# Mutating an antibody Fv against a cyanobacterial DUF4351 protein

The target was a DUF4351 domain-containing protein from Cyanophyceae, possibly a single domain of it.

Target sequence: MKESVIYQEIKEEGRQEGEANLVLRQLNRRIGEISAELSANIQSLSLENLENLGEALLDFQSVEDLEQWLENERF

Starting Fv, numbered sequentially along each chain: VH: EVQLVESGGGLVQPGGSLRLSCAASGFTITDGLIHWVRQAPGKGLEWVGWIDAEKDKTDYADSVKGRFTISADTSKNTAYLQMNSLRAEDTAVYYCARGNRRPDYWGQGTLVTVSS VL: DIQMTQSPSSLSASVGDRVTITCRASQDISSLLAWYQQKPGKAPKLLIYSASRLESGVPSRFSGSGSGTDFTLTISSLQPEDFATYYCQQTLSWPPTFGQGTKVEIK

Here is the predicted structure of the unmutated complex.
């Protein structure tokens, strides 16, 4: 998964977009489909917050875990 | 035990300046955001701004942007709200609060009165 | 900004009454909503987060429900210490806006 071409883009916007897309795919596989509003919020996260979410989602069991994580995260 | 203690409130004339302090104990101010929230007499809660002392980032409500500055001194575990060009509508109790998207602990507040 | 509208702005109730306060968001905020209690001269106190989760130490007579745009705080049997002003806050998007408050008064 770390070999993704998205991670290797040199443009910061492309890298953030690529990491957001990867995190969203991993969330879908881990906890299922999430709402469009939650997806949009995740797509707007900073690169650092996306990387933190990528690590945290390994322990998620439900969409409520994502919601609680977002509520406890920085903006 | 977590504590947040605001200080520095008082009476100030329109156009004046005031600096509020938010001294934290029981946690480190780099652990999350420090928010400033105000409440005009008899009114509801209004978000003012926040600081991320770890990343040295801030943001502000439109009503105070350009006039107020939030800063932190991590060696004193203290956040500050510098208020310039004060107006009558800035009269409020000013709270600091810790948390990230959701404030989970609030200080006691300090009153700022802007009046001729 | 996401506007949060509470209803009613005030209400009068007796000890033992069931009290319901509503909060409406101007757009879908999923379940990212908190409720606070504020007594006169005191700072707000967190009651409920994530729309329905009770903060530690908060009595079980408090409950929250809702998702999307419409949210409810319920006090199942009002106690003397519950006369206060209640605020909702959305936590999905910057800035984390508050409702205008609902004052619960003794009848």
């Amino acid at each position: 998964m770390k070999e993704s071409v998205i991670y290797q883009e040199i443009k910061e916007e492309g890298r953030q977009e690529g990491e957001a897309n990867l995190v969203l795919r991993q969330l879908n596989r881990r906890i299922g489909e999430i709402s469009a509003e939650l997806s949009a919020n995740i797509q707007s996260l900073s690169l650092e917050n996306l990387e933190n979410l990528g690590e945290a989602l390994l322990d998620f069991q439900s969409v409520e875990d994502l919601e609680q994580w977002l509520e406890n995260e920085r903006f | 035990e977590v504590q947040l203690v605001e200080s520095g409130g008082g009476l100030v004339q329109p156009g004046g300046s005031l600096r509020l302090s938010c001294a934290a104990s029981g946690f480190t101010i780099t652990d999350g955001l420090i928010h400033w929230v105000r409440q005009a007499p008899g009114k509801g809660l209004e978000w003012v701004g926040w600081i991320d002392a770890e990343k040295d980032k801030t943001d502000y409500a439109d009503s105070v942007k350009g006039r107020f500055t939030i800063s932190a001194d991590t060696s004193k575990n203290t956040a500050y709200l510098q208020m310039n060009s004060l107006r009558a509508e800035d009269t409020a109790v000013y709270y600091c609060a810790r948390g990230n998207r959701r404030p989970d602990y609030w200080g006691q507040g300090t009153l700022v009165t802007v009046s001729s | 900004d996401i506007q949060m509208t509470q209803s009613p702005s005030s209400l009068s109730a007796s000890v033992g009454d069931r009290v319901t306060i509503t909060c409406r968001a101007s757009q879908d905020i999923s379940s990212l909503l908190a409720w606070y209690q504020q007594k006169p001269g005191k700072a707000p106190k967190l009651l409920i987060y994530s729309a329905s989760r009770l903060e530690s130490g908060v009595p079980s007579r408090f409950s929250g429900s809702g998702s999307g745009t419409d949210f409810t705080l319920t006090i199942s049997s009002l106690q003397p210490e519950d006369f206060a002003t209640y605020y909702c806050q959305q936590t999905l998007s910057w800035p984390p806006t508050f409702g205008q408050g609902t004052k619960v008064e003794i009848k």

All structures and binding effects described here were computed, not measured.

Mutant 1. Heavy-chain Asp52→Ser and light-chain Arg53→Leu were applied to the starting design, the first template. Asp52 had formed a salt bridge with target Arg74, and Arg53 had rested against target Gln68. The pair was predicted to be severely damaging. No reliable pose emerged, so although losing the salt bridge was a plausible cause, neither mutation could be singled out.

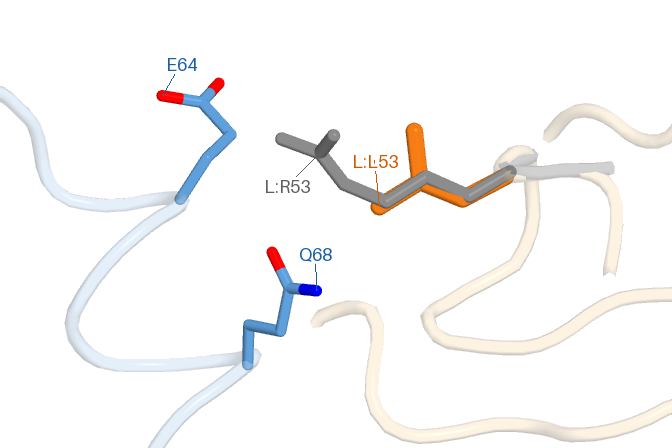
Light-chain Arg53→Leu, overlaid on the template pose near target Glu64 and Gln68, with the old side chain gray, the new one orange and target residues blue. Here and below, any dashes link polar atoms that lie close in one sampled model; the description keeps to bonds found in a majority of the models.

Mutant 2. Light-chain Asp28→Ala changed a CDR-L1 residue that lay against target Glu37, acid beside acid. This was predicted to stabilize the complex, and the mutant became the template. Ala28 still touched Glu37, and light-chain Ser30 gained a backbone hydrogen bond to it. Removing the repulsion probably let the loop settle.

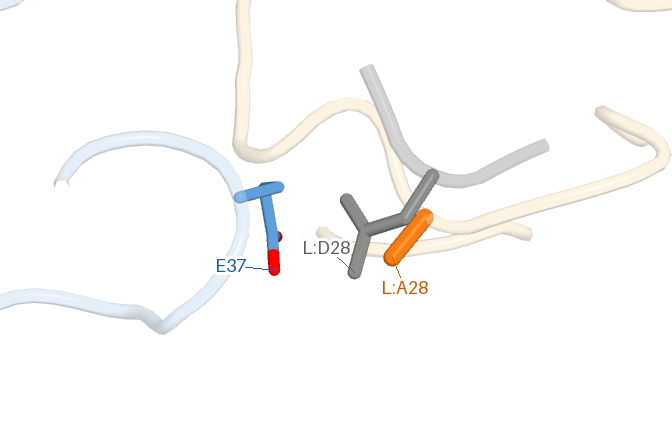
Light-chain Asp28→Ala beside target Glu37.

Mutant 3. Light-chain Ile29→His replaced a residue that only grazed target Glu37. The prediction was a less stable complex, so the template stood. His29 made a backbone hydrogen bond to target Ser35, but light-chain Ser30 lost its bonds to target Glu37 and Glu67. A ring here may have displaced the loop.

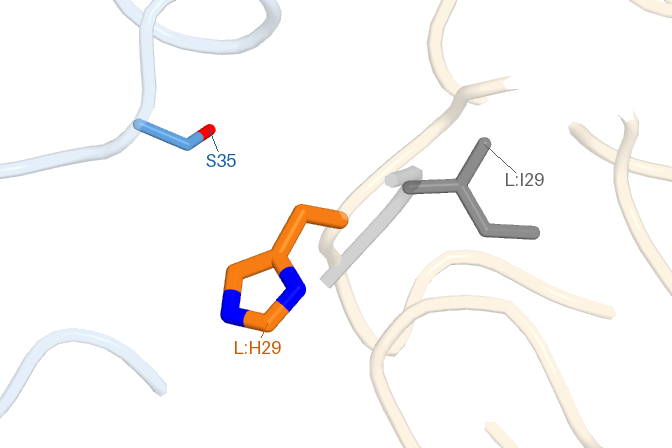
Light-chain Ile29→His near target Ser35, with the template overlaid on the new pose.

Mutant 4. Light-chain Ser31→Tyr altered a residue whose backbone hydrogen-bonded to target Glu67. Strong destabilization was predicted, and the mutation was dropped. Tyr31 lay against Glu67 without that bond, while light-chain Ser30 and Ser50 lost backbone bonds to target Glu37 and Glu71. The ring was probably too bulky.

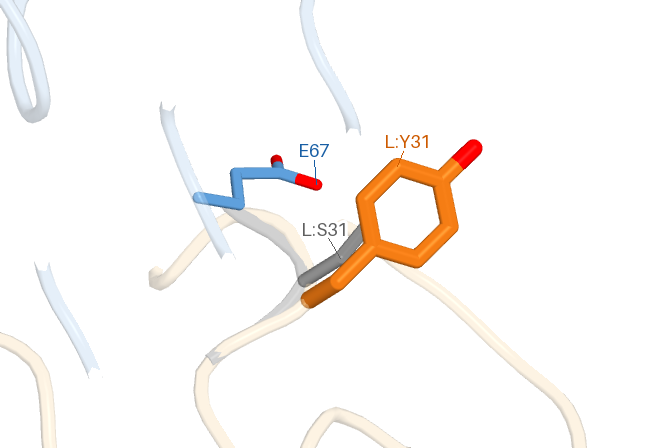
Light-chain Ser31→Tyr beside target Glu67.

Mutant 5. Light-chain Ser93→Thr and Trp94→Ser came together in CDR-L3. Ser93 had brushed target Phe75, and Trp94 had packed against it. The combination was predicted to be advantageous and became the template. Thr93 made only light contacts, Ser94 still met Phe75, and heavy-chain Leu33 and Trp50 now reached it too. Removing the indole may have made room, though neither mutation was tested alone.

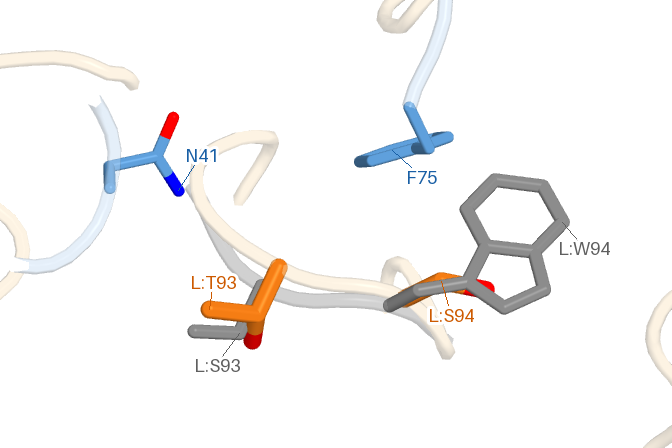
Light-chain Ser93→Thr and Trp94→Ser near target Asn41 and Phe75.

Mutant 6. Light-chain Ser30→His replaced a residue that touched target Leu38 and hydrogen-bonded to Glu67 and, through its own backbone, to Glu37. It was predicted to destabilize the complex greatly and was discarded. His30 bonded to target Ser35 but lost both original bonds, suggesting that the site suited a small hydroxyl group.

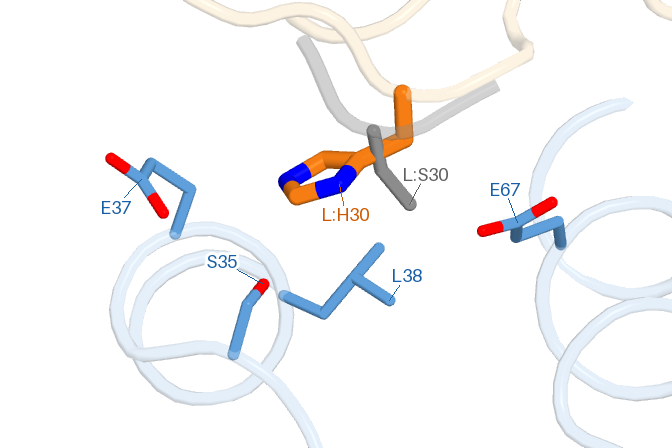
Light-chain Ser30→His among target Ser35, Glu37, Leu38 and Glu67.

Mutant 7. Light-chain Thr93→Lys changed a residue in faint contact with target Asn41 and Phe75. The mutation was predicted to be tolerated, without gain, so threonine stayed. Lys93 was equally peripheral, which probably explained the indifference.

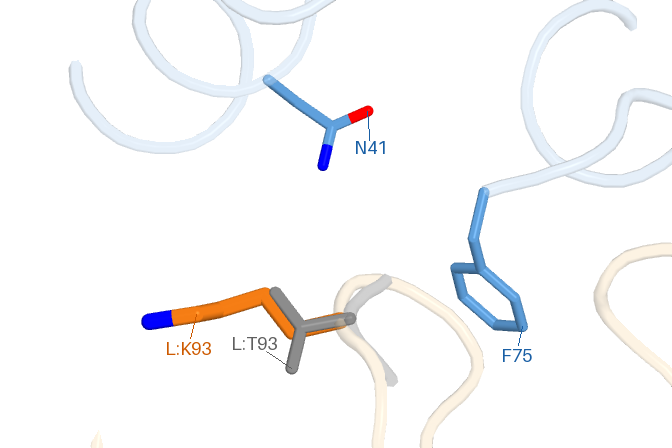
Light-chain Thr93→Lys near target Asn41 and Phe75.

Mutant 8. Heavy-chain Arg101→Met altered a CDR-H3 residue that hydrogen-bonded to target Asn41 and the backbones of Leu70 and Glu73, and packed against Leu70, Glu71 and Phe75. The change was predicted to be damaging and was not kept. Met101 still touched Glu71 and Phe75 but lost those bonds, and heavy-chain Thr30, Asp31 and Leu33 let go of target Arg74. Methionine evidently could not replace the guanidinium group's hydrogen bonding.

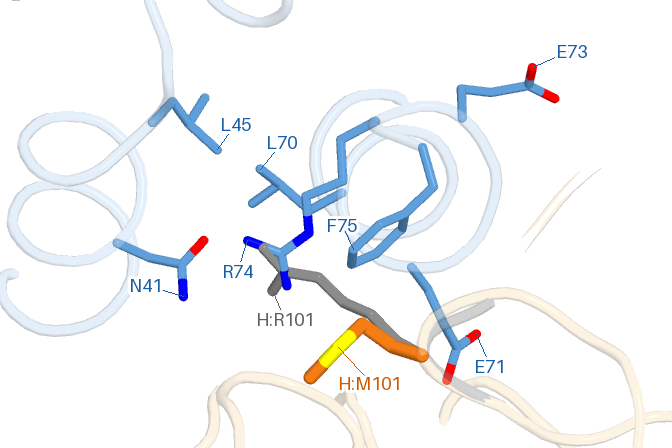
Heavy-chain Arg101→Met among target Asn41, Leu45, Leu70, Glu71 and Glu73 to Phe75.

Mutant 9. Heavy-chain Asn100→Gln lengthened a residue that lay along target Asn72, Glu73 and Arg74 and bonded to the Asn72 backbone. Predicted stability was essentially unchanged, and the template stood. Gln100 lost that bond and the Arg74 contact, so both seemed dispensable.

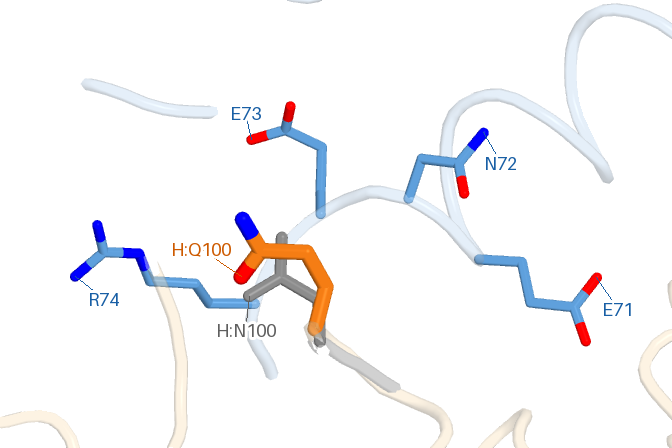
Heavy-chain Asn100→Gln beside target Glu71 to Arg74.

Mutant 10. Light-chain Ser30→Leu put a hydrophobic residue where serine bonded to target Glu37 and Glu67. A large loss of stability was predicted, and serine remained. Leu30 packed against target Glu37, Leu38 and Asn41 but made neither bond, and heavy-chain Arg101 lost its bond to Asn41. Packing apparently could not substitute for serine's polar fit.

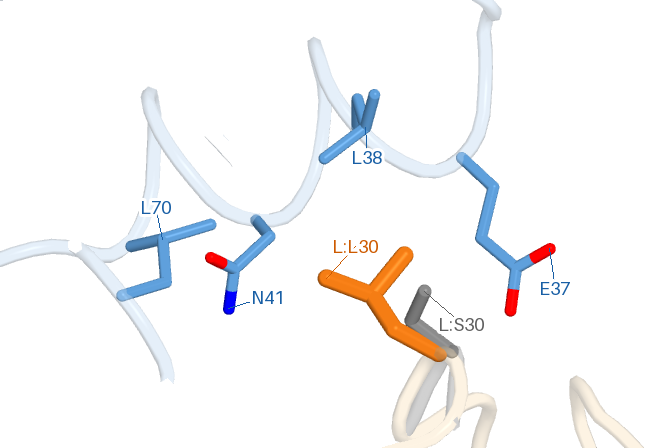
Light-chain Ser30→Leu near target Glu37, Leu38, Asn41 and Leu70, with the template overlaid on the new pose.

Mutant 11. Heavy-chain Lys55→Arg exchanged the CDR-H2 residue that formed a salt bridge with target Glu48. Predicted to stabilize the complex, this mutant became the template. Arg55 kept the bridge, added a hydrogen bond to target Asn49 and packed against Glu48 and Arg74. These additions probably outweighed its nearness to the positive Arg74.

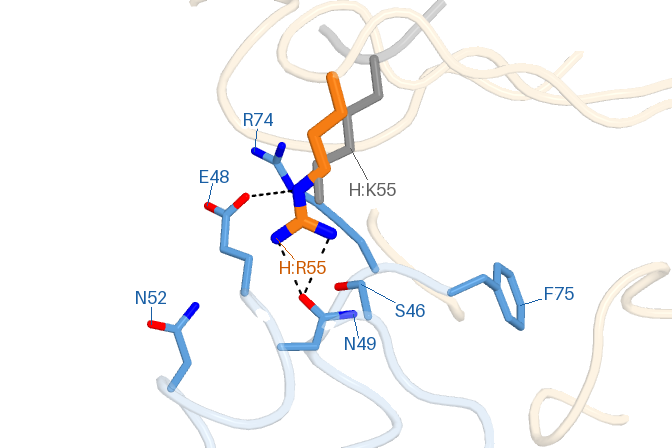
Heavy-chain Lys55→Arg among target Ser46, Glu48, Asn49, Asn52, Arg74 and Phe75.

Mutant 12. Light-chain Ile29→Phe accompanied light-chain Ser30→Asp. Ile29 had skimmed target Glu37, while Ser30 had bonded to Glu37 and Glu67. Together they were predicted to be highly damaging, and neither was retained. Phe29 remained marginal, Asp30 lost both bonds and faced the negative Glu67, and heavy-chain Arg101 lost two hydrogen bonds. Repulsion and bulk could both have contributed.

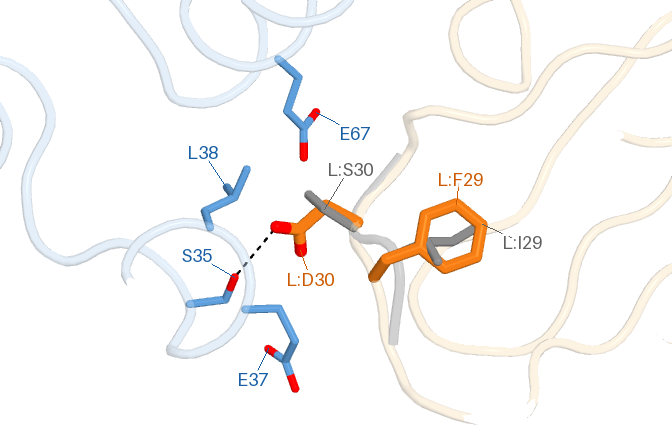
Light-chain Ile29→Phe and Ser30→Asp near target Ser35, Glu37, Leu38 and Glu67.

Mutant 13. Heavy-chain Arg101→Gln was paired with light-chain Leu92→Gly. Both original residues had hydrogen-bonded to target Asn41; Arg101 also held the target's tail, and Leu92 touched Glu37. The pair was predicted to destabilize the complex severely and was set aside. No dependable pose was found. Losing Arg101 was a likely factor, given mutant 8, but glycine may also have loosened CDR-L3.

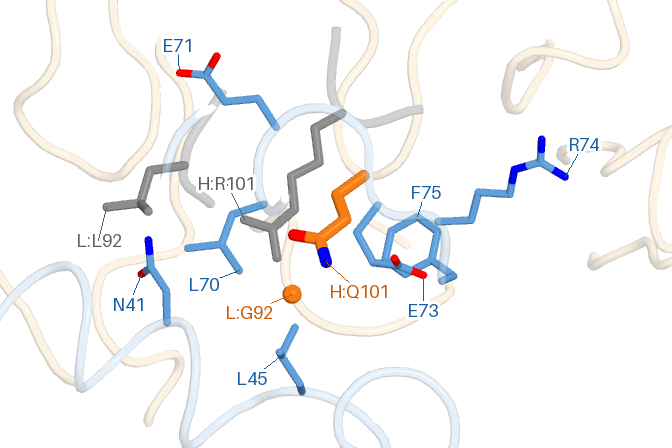
Heavy-chain Arg101→Gln and light-chain Leu92→Gly among target Asn41, Leu45, Leu70, Glu71 and Glu73 to Phe75.

Mutant 14. Heavy-chain Asp31→Gly and Asn100→Asp were combined. Asp31 had bonded through its backbone to target Arg74, and Asn100 to the backbone of target Asn72. The prediction was damaging, leaving the template in place. Gly31 kept its bond, while Asp100 kept only its packing. Because Gln100 had shed the same bond harmlessly, added negative charge near target Glu73 or glycine's flexibility seemed likelier causes.

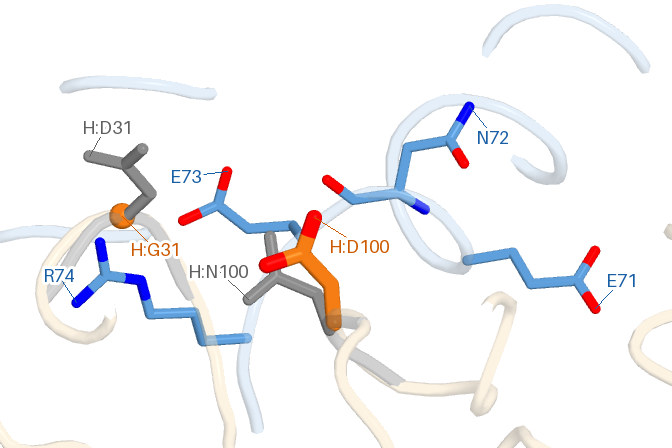
Heavy-chain Asp31→Gly and Asn100→Asp near target Glu71 to Arg74.

Mutant 15. Light-chain Ser30→Asn came with light-chain Ala34→Glu. Ser30 had bonded to target Glu37 and Glu67, and Ala34 had lain just within reach of Glu71. This mutant was predicted to be far less stable and was abandoned. Asn30 merely touched Glu37, Glu34 made no lasting contact, and heavy-chain Arg101 lost its bond to target Asn41. The result matched the other Ser30 replacements, although an acid near Glu71 may have contributed.

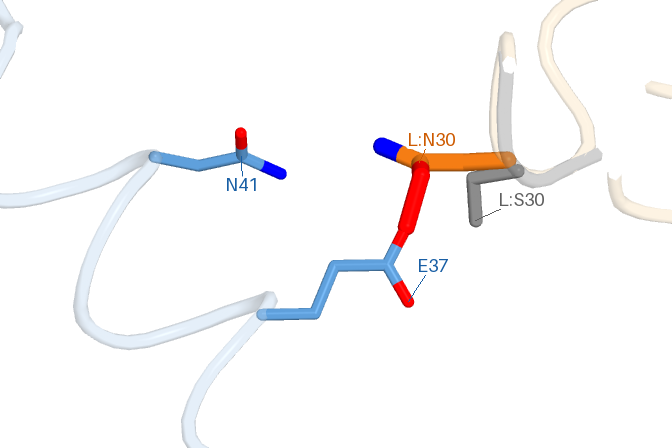
Light-chain Ser30→Asn near target Glu37 and Asn41, with the template overlaid on the new pose.

Mutant 16. Heavy-chain Asp52→Leu was joined by light-chain Ser31→Asp. Asp52 had formed a salt bridge with target Arg74, and Ser31 by now only brushed target Glu67. Severe destabilization was predicted, so both were discarded. Leu52 touched Arg74 without the bridge, other heavy-chain contacts with Arg74 disappeared, and Asp31 pressed against the like-charged Glu67. Either electrostatic change could have been responsible.

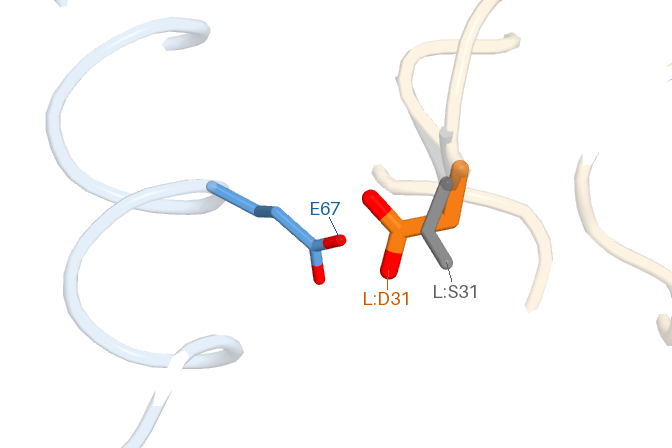
Light-chain Ser31→Asp beside target Glu67.

Mutant 17. Light-chain Tyr49→Gln changed a framework residue that lightly touched target Gln68 and Glu71. It was predicted to be advantageous and became the template. Gln49 made only faint contact with target Glu71 and Asn72, so the contacts did not explain the gain.

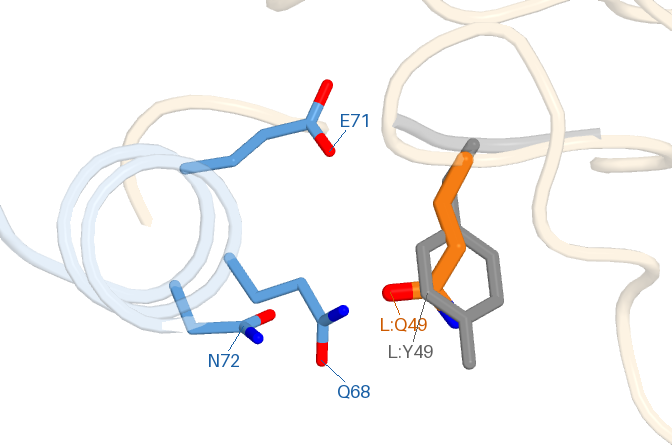
Light-chain Tyr49→Gln near target Gln68, Glu71 and Asn72.

The best design was mutant 17, carrying heavy-chain Lys55→Arg and light-chain Asp28→Ala, Tyr49→Gln, Ser93→Thr and Trp94→Ser. Its complex was predicted to be far more stable than the starting one, with a confidently modelled interface.

Final sequence: VH: EVQLVESGGGLVQPGGSLRLSCAASGFTITDGLIHWVRQAPGKGLEWVGWIDAERDKTDYADSVKGRFTISADTSKNTAYLQMNSLRAEDTAVYYCARGNRRPDYWGQGTLVTVSS VL: DIQMTQSPSSLSASVGDRVTITCRASQAISSLLAWYQQKPGKAPKLLIQSASRLESGVPSRFSGSGSGTDFTLTISSLQPEDFATYYCQQTLTSPPTFGQGTKVEIK

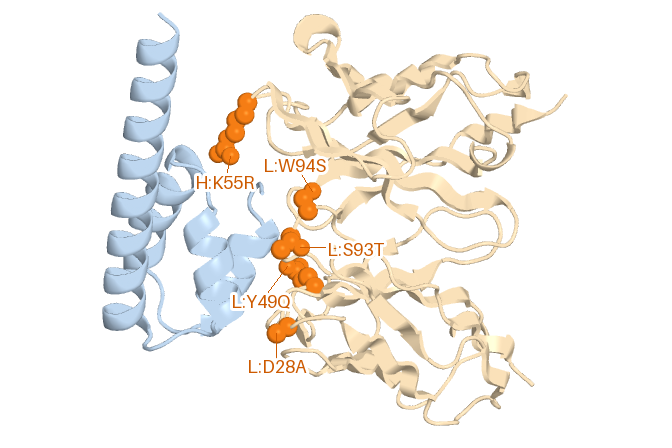
The whole final complex, with the target pale blue, the binder pale orange and side chains that differ from the start as orange spheres.

Overall, the predictions favored a binder that gripped the target's C-terminal residues. Heavy-chain Arg101 bridged target Asn41 and the tail backbone, while heavy-chain Asp52 and Glu54 supplied negative charge for Arg74. Arginine suited heavy-chain position 55, facing target Glu48 and Asn49. Target Glu71 was held by heavy-chain Arg102 and light-chain Ser50 and Thr91, though these went untested. Target Phe75 was well accommodated with light-chain Thr93 and the small Ser94, while position 93 also accepted lysine and heavy-chain position 100 accepted glutamine.

Along target Glu37 and Glu67, the predictions favored small, uncharged light-chain residues: Ala28, Ser31 and especially Ser30. They disfavored acids facing these glutamates, rings at light-chain positions 29 to 31, and every tested mutant that gave up heavy-chain Asp52 or Arg101.